An arginine on a helix, with phenylalanines close on either side, is the landmark of this site on N(4)-acetylcytidine amidohydrolase from Shewanella sp. The binder is an antibody Fv, numbered sequentially along each chain. All structures and binding effects described here are computed predictions, with no bench measurement behind them.

Target: MLTKITFFERFEQDILSGAKTITLRDEAESHVFAGQILPVSTFEDDRWFCDIEVIEVVPVLFSELTEQHAAQENMTLPELRRVIQEIYPGLEQLFQIRFCLVQ

Starting Fv: VH: QLQLQESGPGLVKPSETLTLTCTVSGGSVTSSSSDSVWIRQPPGKGLEWIGHINYRGSTYYNPSLKSRVTVSVDTSKNQFSLKLNSVAATDTALYYCARLNMVFNDNPMLIWGQGTLVTVSS VL: QSALTQPASVSGSPGQSITISCTGTSSDIGASEGISWYQQHPGKAPELMIYKVSERPSGVSDRFSGSKSGNTASLTISGLQAEDEADYYCSSYASGGTLVFGGGTKLTVL

Folding the sequences together gives this model.
């Protein structure tokens, strides 16, 4: 089970404002459960900035990604598919984690 | 596929300004998935990050170069550019443009251009 | 930002294992998960071998592995082959959104 989760600094403001409530992760970062409270830190320097509560974890196949999944990542669907294939060629199984800010 | 092509002068005189342009194809300079990056490699030496610009226009520069460097984007041409002021012989290097992929909030990796040699000489 | 420190050179014989170190600050290495290793053959652009400390992109041999302990990241190449002779660079995407590189290590296969 994960004991913390990270986001790039560029998303800190969106998370704190409630504008970002979903993230896509691979299997390695999918081991969370509904109701779990996770400390959140920046990817760049592991600086804590908030806690989140996991609301749900939904498995998503790469072939079944939608415009909604891409919009949550601030991308178009073609862009999202392209960058996933550049980083993880052949990745098929993703996980959507929905969360809310604690406090 | 994402492709990056550097263009600009191969020879620049000392004290002048170096301007290089990177043309992006197969992707957008405004994509939130990537930052636009400049890196250089002096002959026979290591890689040095110069700076980068994210999709929101925020810039990040190597402190050793920050006073002389500007990175910018031209969305109408799908290009990004490097401007390095007051060049000296020590700025002679192979200059790479690159894209830093930022997917899944945990996987920054570079996709490199071909590189273009810039020589600073009188 | 601080430079990452790598040995200038390492050498090994075919079939052996070698390790290349990359040392930095806590903000550049210790706290960062954005550590990558690049292989560069003469006249070629760098090629990604390891990202996120220990992950291998598709197509990279499992002879290449990465790790981190404290403020030191390491690249290990097992079953050394002649074509592994190249320059190797570590990098970190670190505090303040900075990207830093090590000075590079020349690997010689004897």
């Amino acid at each position: 089970m994960l004991t913390k989760i990270t986001f790039f600094e560029r998303f800190e403001q969106d998370i704190l404002s409630g504008a970002k409530t979903i993230t896509l992760r691979d299997e390695a970062e999918s081991h969370v459960f509904a109701g779990q409270i996770l400390p959140v830190s920046t990817f760049e320097d592991d600086r804590w900035f908030c806690d989140i509560e996991v609301i749900e974890v939904v498995p998503v196949l790469f072939s079944e990604l939608t415009e909604q999944h891409a919009a949550q990542e601030n991308m178009t669907l073609p862009e999202l598919r392209r960058v996933i294939q550049e980083i993880y060629p052949g990745l098929e199984q993703l996980f959507q984690i929905r969360f809310c800010l604690v406090q | 596929q994402l492709q990056l092509q550097e263009s600009g002068p191969g020879l620049v005189k000392p004290s002048e300004t170096l301007t290089l342009t990177c043309t992006v194809s197969g992707g957008s300079v405004t994509s939130s998935s990537s930052d636009s990056v400049w890196i250089r490699q002096p002959p026979g030496k290591g890689l040095e990050w110069i700076g980068h610009i994210n999709y929101r226009g925020s810039t990040y520069y190597n402190p050793s170069l920050k006073s002389r460097v500007t990175v910018s984007v031209d969305t109408s041409k799908n290009q990004f550019s490097l401007k390095l002021n007051s060049v000296a012989a020590t700025d002679t290097a192979l200059y790479y443009c690159a894209r830093l992929n930022m997917v899944f909030n945990d996987n920054p990796m570079l996709i490199w251009g071909q590189g273009t040699l810039v020589t600073v000489s009188s | 930002q601080s430079a990452l420190t790598q040995p200038a050179s390492v050498s090994g014989s075919p079939g052996q294992s070698i390790t290349i170190s990359c040392t930095g600050t806590s903000s550049d290495i210790g706290a960062s998960e954005g550590i990558s290793w690049y292989q560069q053959h003469p006249g070629k652009a760098p090629e990604l071998m390891i990202y996120k400390v220990s992950e291998r992109p598709s197509g990279v041999s499992d002879r290449f592995s990465g790790s981190k302990s404290g403020n030191t990241a390491s690249l290990t190449i097992s079953g050394l082959q002649a074509e592994d002779e190249a320059d190797y660079y570590c990098s970190s995407y670190a505090s303040g959104g900075t990207l830093v590189f090590g000075g590079g290590t020349k690997l010689t296969v004897l």

Each design is built on and compared with the reference, meaning the best design so far.

The first design is heavy-chain Ser33→Ala + Val103→Phe + light-chain Ser95→Gly. Ser33 lies against target Met75 and Val83, Val103 against target Val83 and Ile87, and Ser95 hydrogen-bonds to target Asp45. Predicted affinity rises slightly, and this becomes the reference. Ala33 keeps its neighbours, Gly95 gives up the hydrogen bond, and Phe103 additionally reaches target Glu73, Met75, Leu80 and Ile84. The ring plausibly fills this largely hydrophobic patch better, though its contribution isn't isolated.

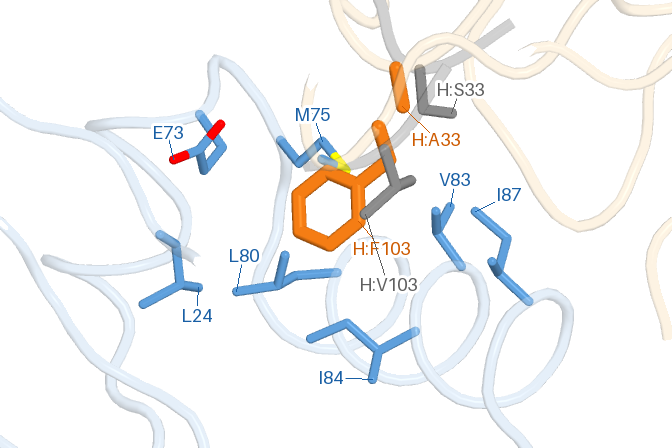
Heavy-chain Val103→Phe + Ser33→Ala, with old side chains gray, new ones orange, and target residues including Met75, Val83 and Ile84 blue. Each close-up shows one of several predicted models, with close polar atoms joined by dashes; the text follows the consensus of the predictions, so the two can differ.

Next is heavy-chain Met102→Glu + Asn105→Trp, in CDR-H3. Met102 rests on target Phe8 and Arg10, and Asn105 among target Phe7, Phe8 and Phe11. The result is a poorer predicted binder. Glu102 forms a salt bridge with target Arg10 and Trp105 reaches target Glu73 and Met75, but heavy-chain Phe103 loses target Glu73, Met75 and Leu80. The tryptophan may be competing for the same surface.

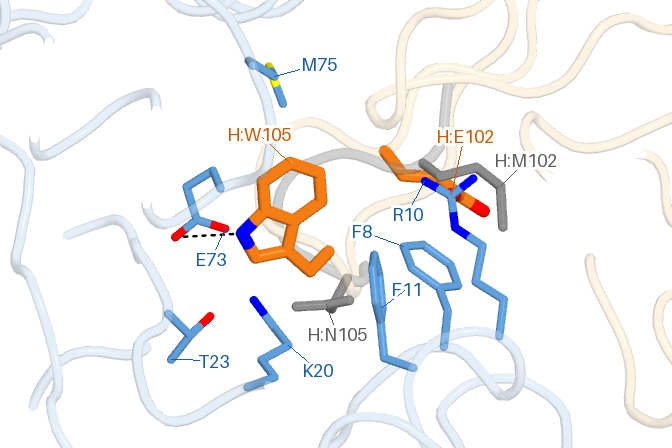
Heavy-chain Asn105→Trp + Met102→Glu near target Phe8, Arg10, Glu73 and Met75.

Heavy-chain Ser28→Lys + Tyr55→Ile + Arg99→Leu alters each heavy-chain CDR. Ser28 grazes target Glu79, Tyr55 touches target Arg10 and Phe11 and hydrogen-bonds to Asp14, and Arg99 has no consistent partner. Predicted affinity is essentially unchanged. Lys28 settles against target Glu79, while Ile55 only brushes target Asn74, so small gains and losses may cancel.

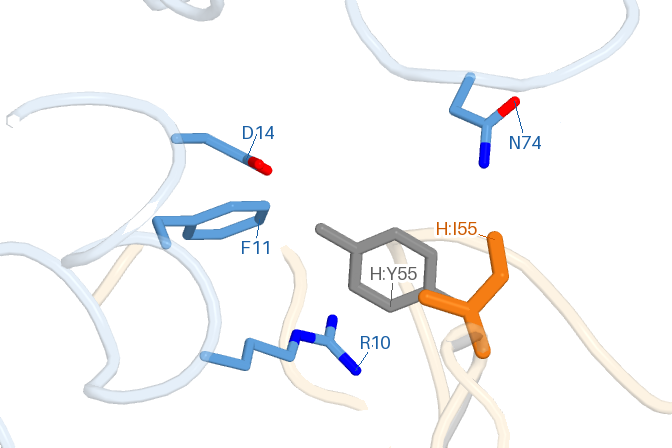
Heavy-chain Tyr55→Ile with target Arg10, Phe11, Asp14 and Asn74.

In heavy-chain Asn54→Gln + Asn105→Leu + Pro108→Ile, the outgoing Asn54 skims target Arg10, Asn105 sits in the target's phenylalanine cluster, and Pro108 contacts target Phe8 and Phe43. There is no clear predicted gain or loss. Gln54 has no stable contact, while Leu105 and Ile108 both meet target Phe8 and Phe43, reasonable partners for aliphatic side chains. The salt bridge from heavy-chain Asp35 to target Arg10 disappears.

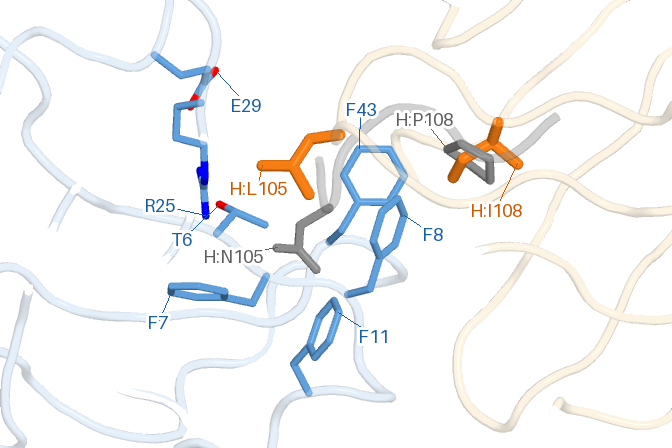
Heavy-chain Asn105→Leu + Pro108→Ile beside target Thr6, Phe7, Phe8 and Phe43.

Now take heavy-chain Met102→Gly + Asn107→Leu + light-chain Gly96→Lys. Met102 touches target Phe8 and Arg10, Asn107 touches target Ile87 and hydrogen-bonds to Tyr88, and the Gly96 backbone bonds to target Glu9. Predicted affinity holds about level. Gly102 makes a backbone hydrogen bond to target Arg10, Leu107 moves to target Phe8 and Phe43, and Lys96 keeps its backbone bond but approaches the like-charged target Arg47. CDR-H3 seems to trade contacts evenly.

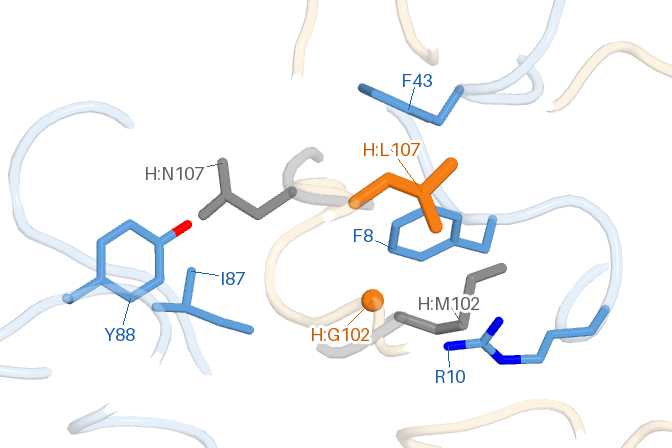
Heavy-chain Asn107→Leu + Met102→Gly with target Phe8, Arg10, Phe43, Ile87 and Tyr88.

Heavy-chain Phe103→Trp + Asn105→Phe enlarges the residues facing the target's Met75 patch and phenylalanine cluster, respectively. This is about as good a predicted binder as the reference. Trp103 adds target Leu24 and a hydrogen bond to Glu73, while Phe105 turns toward target Leu24, Arg25, Asp26 and Tyr88. Heavy-chain Phe104 loses target Tyr88 and Leu94, perhaps offsetting those additions.

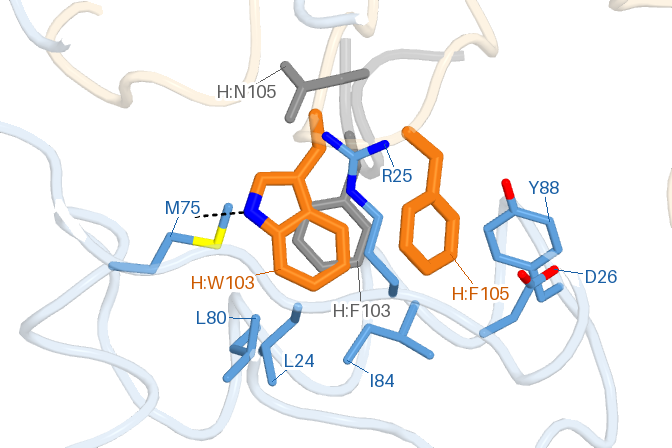
Heavy-chain Phe103→Trp + Asn105→Phe among target Leu24, Arg25, Met75, Ile84 and Tyr88.

Heavy-chain Ser32→Phe + Asn105→Thr replaces a serine that hydrogen-bonds to the backbone of target Glu73, along with the asparagine in the phenylalanine cluster. Predicted affinity hardly moves. Phe32 lies on target Phe11 and Met75, and Thr105 hydrogen-bonds to target Arg25 and Glu29. Position 105 appears able to find partners for quite different side chains.

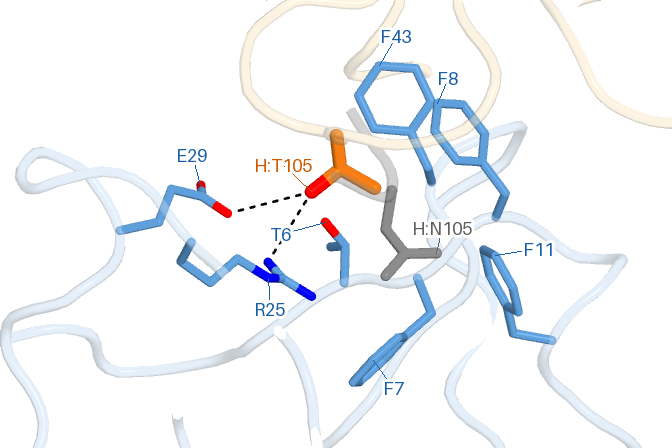
Heavy-chain Asn105→Thr near target Phe7, Phe8, Arg25, Glu29 and Phe43.

Another CDR-H3 design is heavy-chain Phe103→Met + Asp106→Ile + Asn107→Phe. Phe103 fills the target's Met75 patch, Asp106 touches target Phe43 close to the like-charged Glu29, and Asn107 contacts target Ile87 and Tyr88. Predicted affinity falls. The pose shifts, with Ile106 now on target Ile87 and Tyr88, Phe107 on target Phe43, and Met103 covering less of its patch. CDR-H1 also loses polar contacts, so the cost may lie in the wider rearrangement.

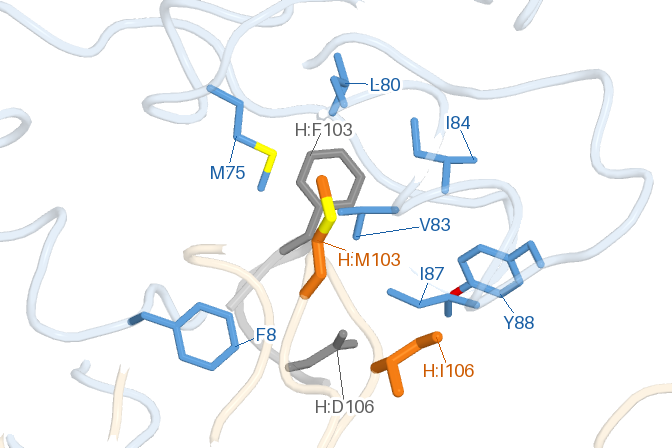
Heavy-chain Phe103→Met + Asp106→Ile with target Met75, Val83, Ile87 and Tyr88.

Heavy-chain Phe104→Met changes a ring surrounded by target Leu24, Arg25, Tyr88, Leu91 and Leu94. Predicted affinity stays about the same. Methionine keeps most of these neighbours, exchanging target Leu91 for Asp26, which suggests that hydrophobic bulk is enough here without aromaticity.

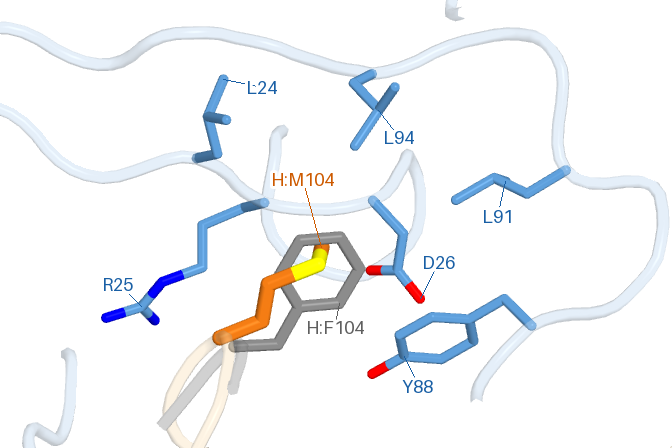
Heavy-chain Phe104→Met among target Leu24, Arg25, Asp26, Tyr88, Leu91 and Leu94.

Consider heavy-chain Gly26→Glu + light-chain Tyr93→Ile. The Gly26 backbone bonds to target Arg82, and Tyr93 touches target Phe8 and hydrogen-bonds to Glu44. No appreciable change in predicted affinity follows. Glu26 preserves the backbone bond, which needs no particular side chain. Ile93 keeps only packing against target Glu44, so the tyrosine's hydrogen bond may be dispensable.

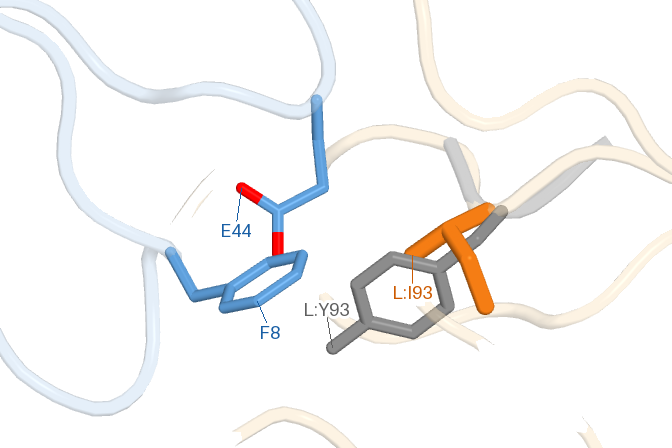
Light-chain Tyr93→Ile beside target Phe8 and Glu44.

Light-chain Tyr51→Met + Ser58→Leu alters a framework residue that just grazes target Tyr88 and a CDR-L2 residue that skims target Pro89. The predicted gain is large, and both mutations join the reference. Met51 now packs against target Tyr88 and Leu58 against Pro89, while heavy-chain Asn101 gains hydrogen bonds to target Glu86 and the Val83 backbone. Closer nonpolar contact with this target loop is a likely reason, but neither mutation can be credited alone.

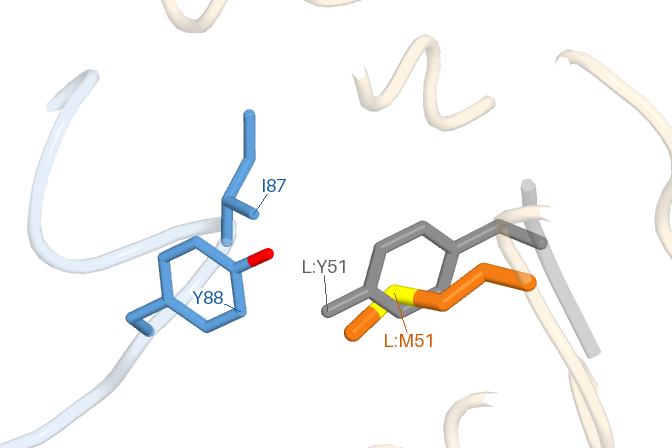
Light-chain Tyr51→Met next to target Ile87 and Tyr88.

On that reference, light-chain Ala31→Asn replaces a CDR-L1 residue in faint contact with target Phe43. Predicted affinity is much lower. Asn31 lies against target Asp45, and heavy-chain Asn101 loses its hold on target Ile87 and the Val83 backbone. A larger polar group may fit poorly here, although the contacts don't explain so large a loss.

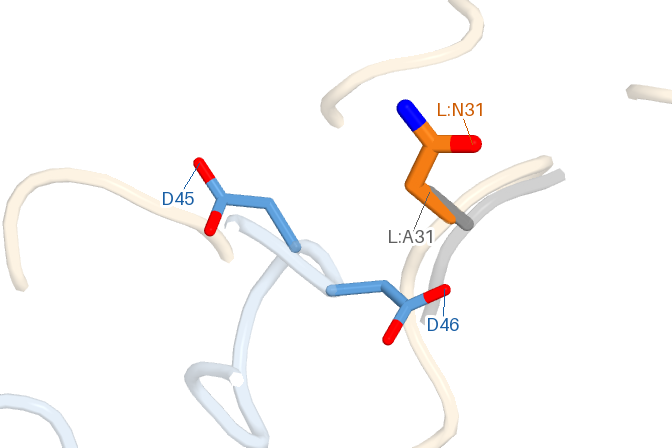
Light-chain Ala31→Asn with target Asp45 and Asp46.

In the same loop, light-chain Gly34→Leu adds a side chain where glycine only brushes target Phe43. This is a far poorer predicted binder. Leu34 does contact that ring, but heavy-chain Ser31 loses target Glu79 and heavy-chain Leu2 loses target Glu86 as CDR-H1 forms other hydrogen bonds. The loop may need glycine's small size or backbone freedom.

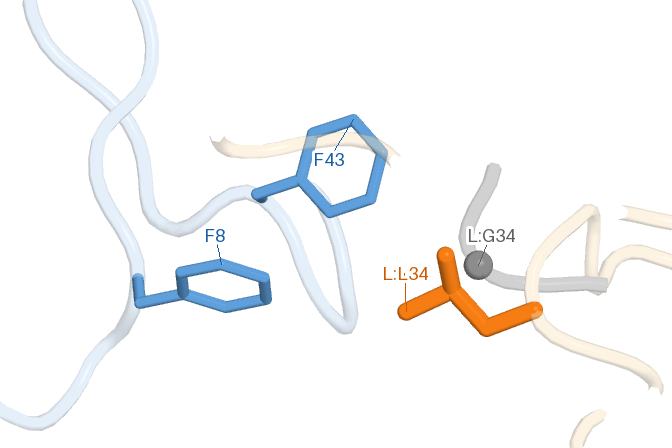
Light-chain Gly34→Leu near target Phe8 and Phe43.

Heavy-chain Asp35→Trp replaces the CDR-H1 carboxylate paired with target Arg10. Predicted affinity falls steeply. Trp35 lies on target Glu44 in a shifted pose, and heavy-chain hydrogen bonds to target Glu79 and Arg82 are lost. An earlier design lost the same salt bridge at no net predicted cost, so tryptophan's bulk probably contributes beyond the missing charge.

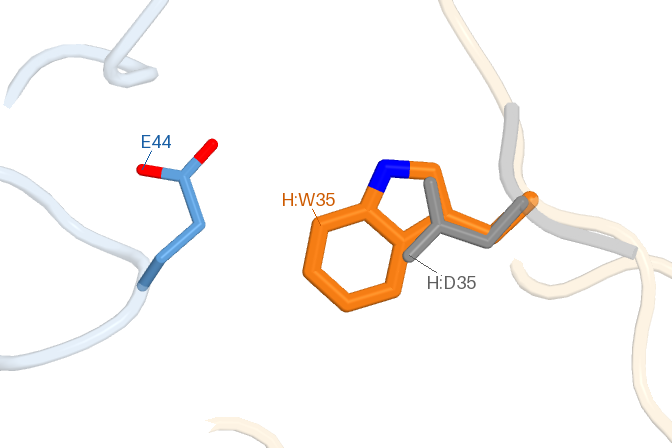
Heavy-chain Asp35→Trp beside target Glu44, with the old binder overlaid on the new pose.

Heavy-chain Asn107→Val removes an amide that hydrogen-bonds to target Tyr88. Predicted affinity is higher, making this the reference. Val107 nestles against target Ile87 and Tyr88, where a compact nonpolar group is presumably cheaper to bury than an amide.

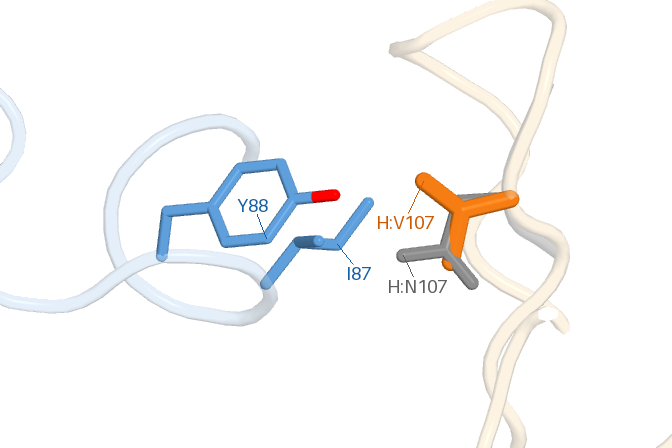
Heavy-chain Asn107→Val with target Ile87 and Tyr88.

That design is the best overall, a far better predicted binder than the start, with a confidently modelled interface. It carries heavy-chain Ser33→Ala + Val103→Phe + Asn107→Val and light-chain Tyr51→Met + Ser58→Leu + Ser95→Gly.

Final Fv: VH: QLQLQESGPGLVKPSETLTLTCTVSGGSVTSSASDSVWIRQPPGKGLEWIGHINYRGSTYYNPSLKSRVTVSVDTSKNQFSLKLNSVAATDTALYYCARLNMFFNDVPMLIWGQGTLVTVSS VL: QSALTQPASVSGSPGQSITISCTGTSSDIGASEGISWYQQHPGKAPELMIMKVSERPLGVSDRFSGSKSGNTASLTISGLQAEDEADYYCSSYAGGGTLVFGGGTKLTVL

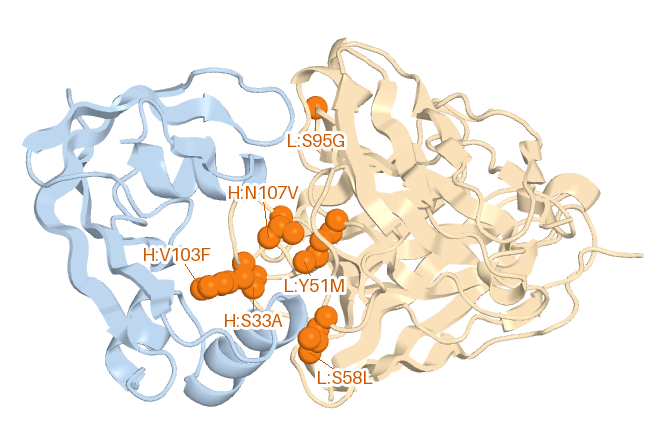
The final complex, with the target pale blue, the binder pale orange, and side chains that differ from the start as orange spheres.

For this target, the predictions most clearly favor nonpolar coverage of its Ile87, Tyr88 and Pro89, obtained with valine at heavy-chain 107 and the methionine and leucine pair at light-chain 51 and 58. They also favor a hydrophobic CDR-H3: probably an aromatic at heavy-chain 103 for the target's Met75 patch, and phenylalanine or methionine at 104 near target Tyr88 and Leu94. Heavy-chain Met102 and Pro108 cover target Phe8, though both were replaced within neutral designs.

Polar contacts surround this core, with heavy-chain Asp35 pairing with target Arg10, heavy-chain Arg56 with target Asp14, and heavy-chain Asn101 with target Glu86. The predictions favor keeping light-chain 31 and 34 small, avoiding bulk at heavy-chain 35, and treating combined CDR-H3 mutations cautiously when they shrink the footprint of position 103. A new contact is expected to help only if it outweighs those it displaces.